Substitutions in a minibinder against a bacterial response regulatory domain-containing protein

Target sequence: MNHKESAMAEASDFLVLVVDDEDDIRAYLSAALEDAGFKVAAARNGREALEAVKRARPHFISLDLVMPGGSGIGFLHELRRNKEWSSIPVMVVTGHAQDDLGRADLSKALEGSLLLGPQTYLEKPVTPASYVAAVCHALKIEPPVPAPGNESDLRSEAAQLLRDVPKEKLAAVLALLKDR

Starting binder sequence: SDLSFDEMIIELIRFAREFLQKYPDKNLQLYLVFWMIDGDLDVEVIFPDAEKYPEIDKEFKKAFEEILRELKERLQ

All structures and effects on binding were computed from predicted models of the interface, and none was measured.

1. The predicted effect of D6S on affinity was detrimental. In the starting design, the first incumbent, binder D6 lay against target I73. With serine the complex could not be modelled reliably, so the cause remained uncertain. D6 was kept.

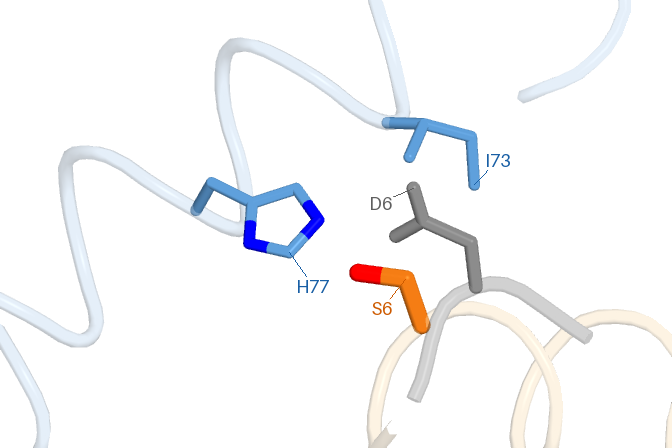
D6S near target I73 and H77, with the old side chain gray, the new one orange and target residues blue. Throughout, dashed lines are the polar contacts of just the one model drawn; some don't hold up in repeat predictions, and the text doesn't count them.

2. In the Y31P variant, predicted binding was far weaker than in the incumbent. Binder Y31, on the first strand, had covered target M91, V93, S130 and A134 and hydrogen-bonded to S130. No dependable placement emerged with proline, which probably both emptied this patch and distorted the strand. Y31 stayed.

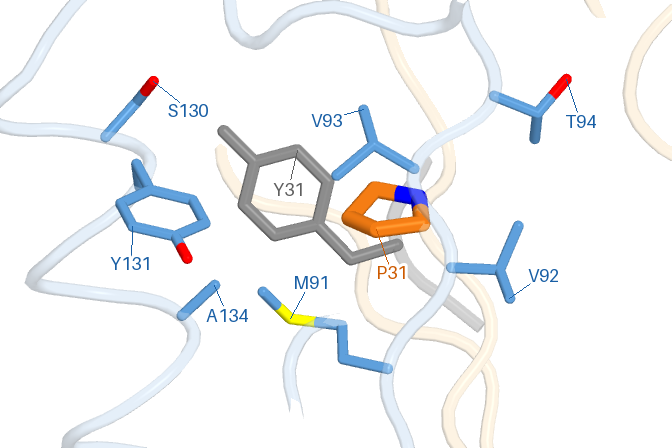
Y31P laid onto the earlier design's pose, with target M91, V93, S130 and A134.

3. With L30I, computed affinity was about unchanged. Both residues, in a binder loop, made a backbone hydrogen bond to target T94, which need not depend on side-chain shape. Gains elsewhere, including a bond from binder D6 to target H77, may have offset losses such as Y31's bond to target S130. L30 was retained.

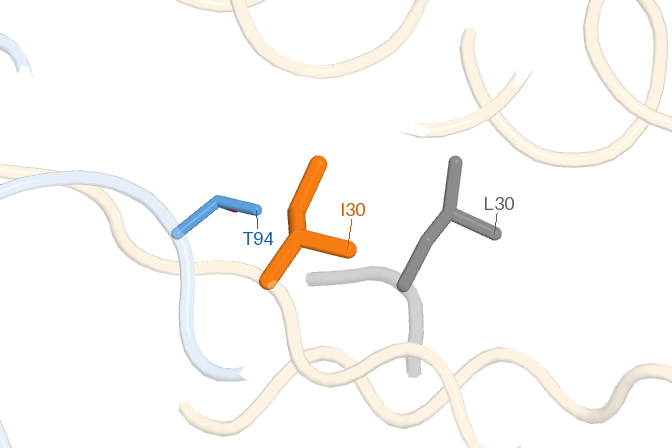
L30I beside target T94.

4. Compared with the incumbent, the Q29K variant was predicted to bind more weakly. Binder Q29 had rested on target P125 and V126, whereas the lysine variant had no well-defined binding mode. A positive charge near target K124 may have been unfavorable. Q29K was discarded.

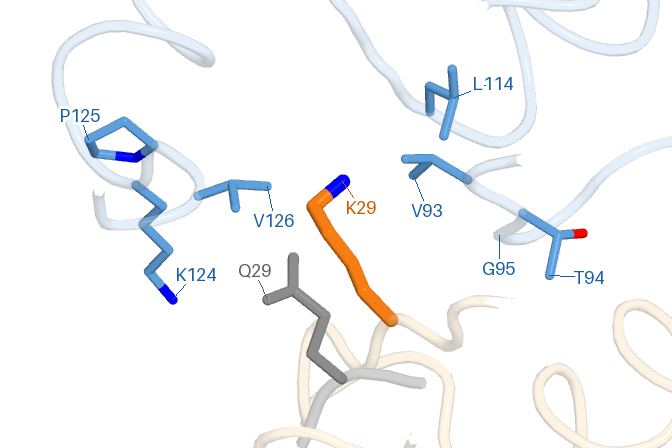
Q29K with target T94, K124, P125 and V126.

5. The sequence containing R17D, Q21R and E65N was predicted to bind more tightly. On the binder's first helix, position 17 exchanged packing against target L106 for marginal contact with T94 and H96, while R21 grazed target H96 and D99. Position 65, on the second helix, made no lasting contact in either form. Binder D6 gained a hydrogen bond to target H77, and M36 lost contact with target R80. No single substitution could be credited, and all three entered the new incumbent.

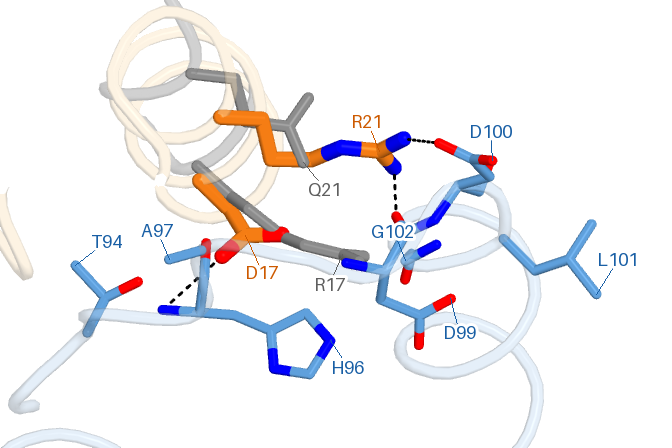
R17D and Q21R near target T94, H96 and D99.

6. Introducing Y31F left predicted affinity about the same. Phenylalanine gave up the hydrogen bond to target S130 but still covered M91, V93, V126, Y131 and A134. This suggested that the ring mattered more than the hydroxyl on this largely nonpolar surface. The incumbent stood.

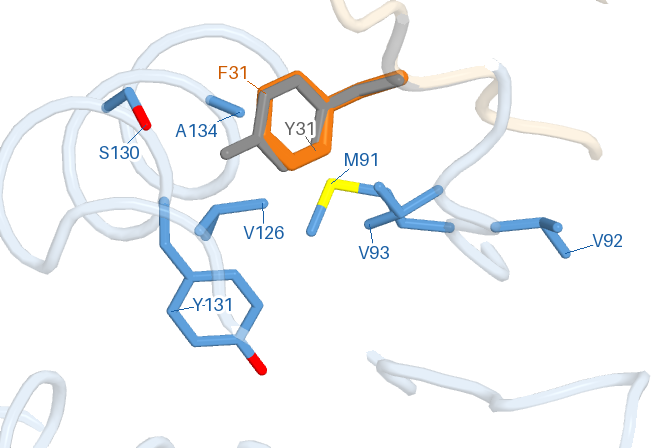
Y31F among target M91, V93, V126, S130, Y131 and A134.

7. The computed effect of Y31E was strongly detrimental. Tyrosine had fitted against target M91, V93 and their neighbors, but the glutamate variant could not be positioned with confidence. Burying a carboxylate there would probably be costly, as would losing the ring. Y31E was dropped.

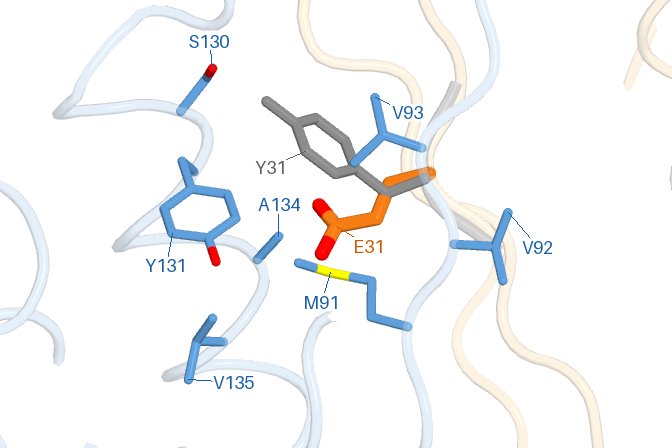
Y31E superimposed on the earlier design's pose, with target M91, V93, Y131 and A134.

8. In the candidate combining A16S, Y31F and P48M, modelled binding was weaker than in the incumbent. Binder position 16 lost a faint contact with target T94, and M48 pressed against target S130, which proline had only brushed. F31 kept target M91, V93 and A134 but lacked the V126 and Y131 contacts and the S130 bond. Because Y31F alone had been neutral, the other substitutions or the combination were probably responsible. None was kept.

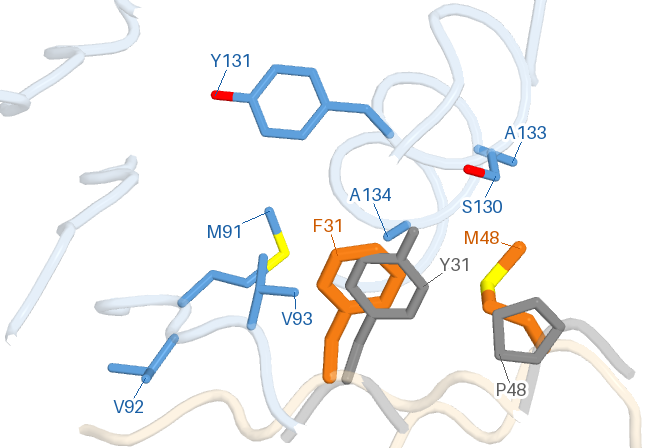
Y31F and P48M with target M91, V93, S130 and A134.

9. With I13V, predicted affinity improved over the incumbent. Isoleucine, on the binder's first helix, had contacted target L65, and valine reached both L65 and V92. The slightly smaller side chain may have let the helix settle better against these hydrophobic residues. I13V was carried forward.

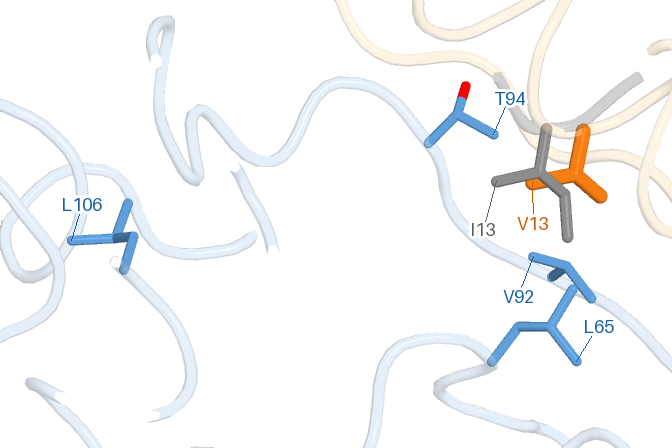
I13V with target L65, V92, T94 and L106.

10. Against that incumbent, the I9T variant was predicted to bind far more tightly. Threonine preserved isoleucine's packing against target L76 and added a hydrogen bond to R80, which also gained a bond to the backbone of binder F5. With a methyl group and a hydroxyl, threonine appeared to suit this boundary between nonpolar and charged surface. The candidate became the incumbent.

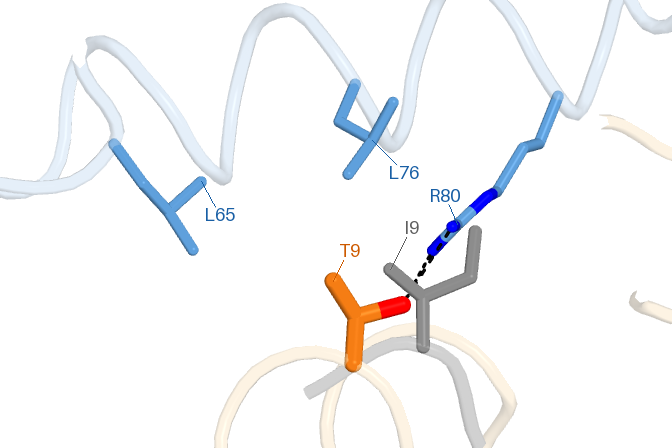
I9T with target L65, L76 and R80.

11. The sequence containing D6Y, Q29Y and L30Y was predicted to bind far more loosely. Binder D6 had formed a hydrogen bond with target H77 and a salt bridge with R80, whereas Y6 only lay against I73 and L114. Y29 traded a bond to the target T94 backbone for bonds to P125 and S130, and Y30 leaned on T94. The binder shifted, and F5 and T9 lost their bonds to target R80. Disruption of this polar network was a plausible cause, although no substitution was isolated. All three were rejected.

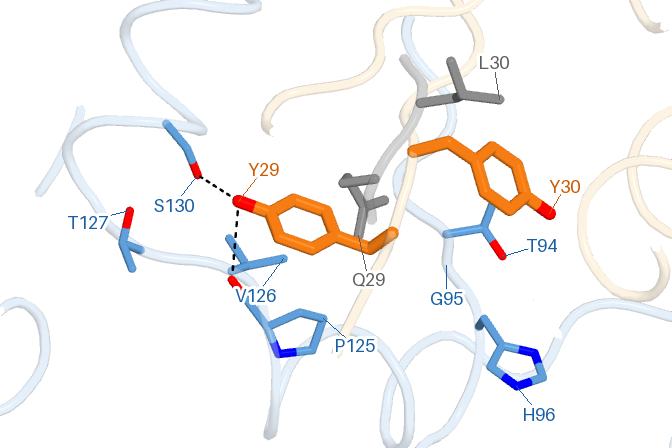
Q29Y and L30Y with target T94, P125, V126 and S130.

12. Introducing V13A lowered predicted affinity. Valine had packed against target L65 and V92, while alanine merely skimmed L65 and T94. Binder V33 also lost contact with target P89. Alanine was probably too small, making valine the best fit of the three residues examined here. V13 remained.

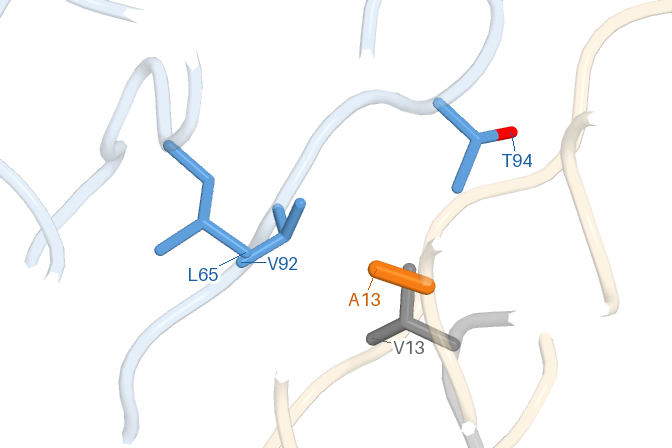
V13A with target L65, V92 and T94.

13. The effect of Y31W on modelled affinity was unfavorable. Tryptophan kept tyrosine's contacts with target M91, Y131 and A134 and spread onto V93 and V126, but made no bond to S130. Phenylalanine had lacked that bond without penalty, so the larger ring may have fitted less comfortably. Y31W was not adopted.

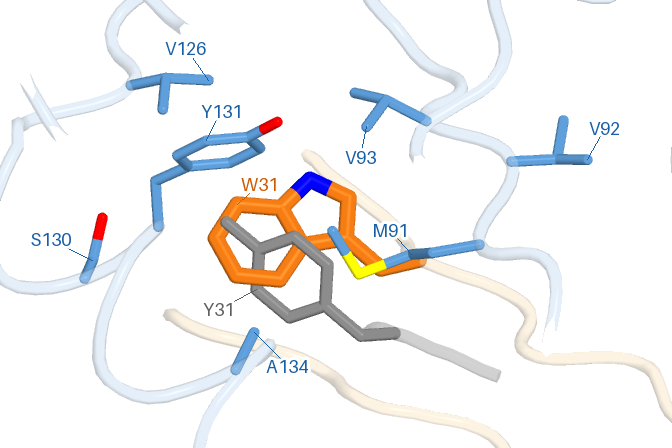
Y31W among target M91, V93, V126, S130, Y131 and A134.

14. In the M36D variant, the computed interaction was weaker than in the incumbent. Binder M36, on the first strand, had lain against target R80 and S86 and shared a backbone hydrogen bond with S86. Aspartate retained only the S86 packing and, despite its opposite charge, formed no salt bridge with R80. Methionine's long nonpolar chain seemed better suited and was kept.

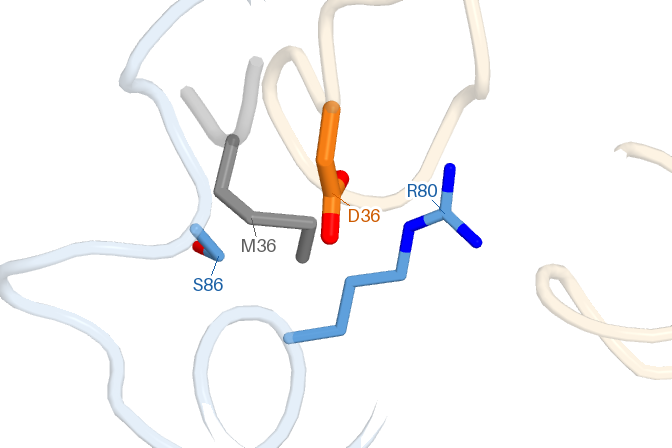
M36D with target R80 and S86.

15. With E18R, predicted affinity stayed about level. Neither residue at this position on the binder's first helix made sustained contact with the target, which probably explained why the charge reversal was tolerated. The incumbent was unchanged.

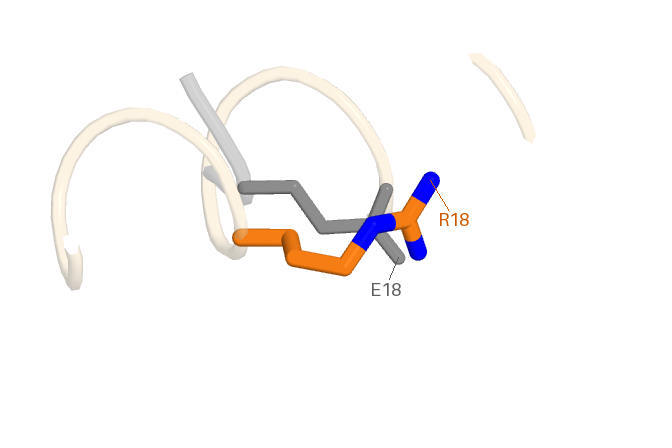
E18R, with no target residue close enough to be drawn.

16. Relative to the incumbent, the candidate carrying P24M, V33W and M36Y was predicted to bind far more weakly. Binder P24 had made no stable contact, but V33 had nestled against target P89, M91 and A138, and M36 against R80 and S86. The variant yielded no trustworthy arrangement. Bulky rings may have obstructed the strand, but individual effects could not be separated. All were discarded.

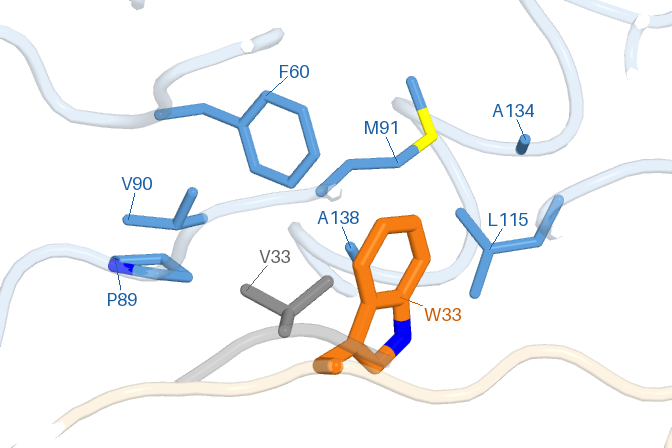
V33W with target P89, M91, A134 and A138.

17. The sequence containing Y31F, now with T9 and V13 present, had about the same predicted affinity as the incumbent. F31 again lacked the bond to target S130 but covered M91, V93, S130, Y131 and A134, and binder P48 gained contact with S130. The hydroxyl again appeared dispensable, though Y31 was retained.

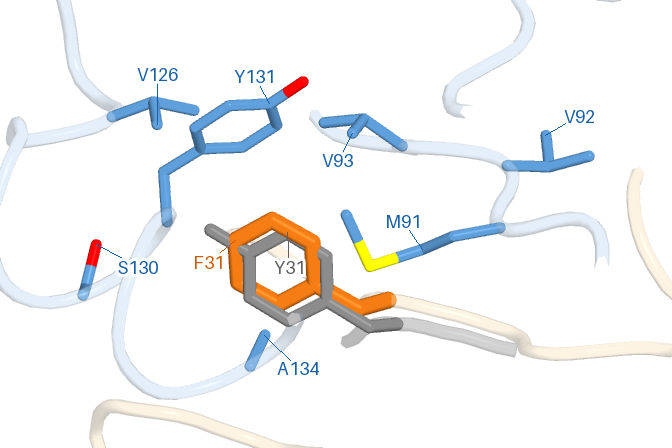
Y31F with target M91, V93, S130, Y131 and A134.

18. Introducing Y23K, P24N and F34W sharply lowered predicted affinity. Binder loop positions 23 and 24 had no consistent target contact before or after. W34, like F34, bonded to the backbone of target V90 and lay against V92. Elsewhere, binder F5 lost its bond to target R80, and D6 lost its R80 salt bridge and H77 packing. The larger ring or altered loop may have displaced the first helix. None of the three was kept.

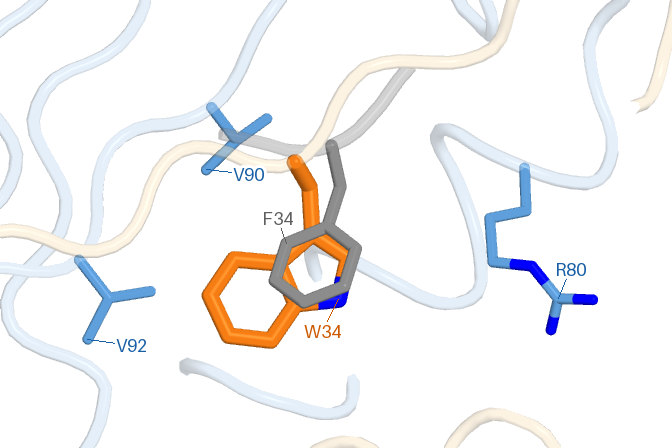
F34W with target R80, V90 and V92.

The best design was candidate 10, which carried I9T, I13V, R17D, Q21R and E65N and was predicted to bind far more tightly than the starting design.

Final binder sequence: SDLSFDEMTIELVRFADEFLRKYPDKNLQLYLVFWMIDGDLDVEVIFPDAEKYPEIDKEFKKAFNEILRELKERLQ

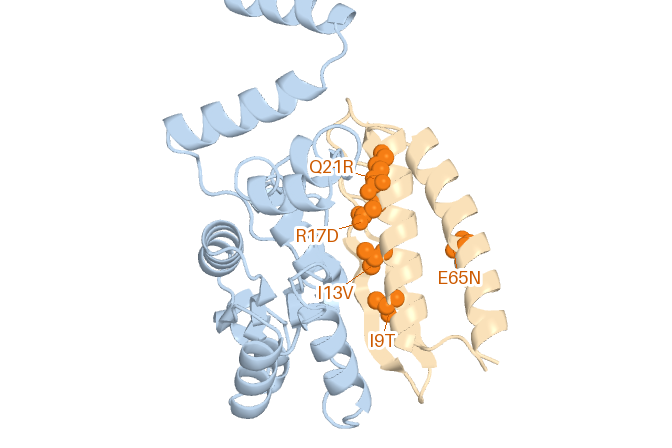
The final complex, with the target pale blue, the binder pale orange and side chains differing from the start as orange spheres.

The predictions favored a binder strand whose backbone paired with the target, through L32 to target V92, F34 to V90 and M36 to S86. Along it, they favored tyrosine or phenylalanine at binder position 31, over target M91, Y131 and A134, and retention of compact V33 and long, nonpolar M36. On the first helix, they favored valine at 13 against target L65 and V92, threonine at 9 between target L76 and R80, and aspartate at 6 beside target H77 and R80. Binder E44 and I46 added contacts with target H137 but were never varied.

The models disfavored proline, glutamate or tryptophan at binder position 31, serine at 6, alanine at 13, lysine at 29 and aspartate at 36. Combinations placing larger aromatic residues at 6, 29 and 30, at 33 and 36, or at 34 also fared badly, and those that could be modelled had lost polar contacts with target R80.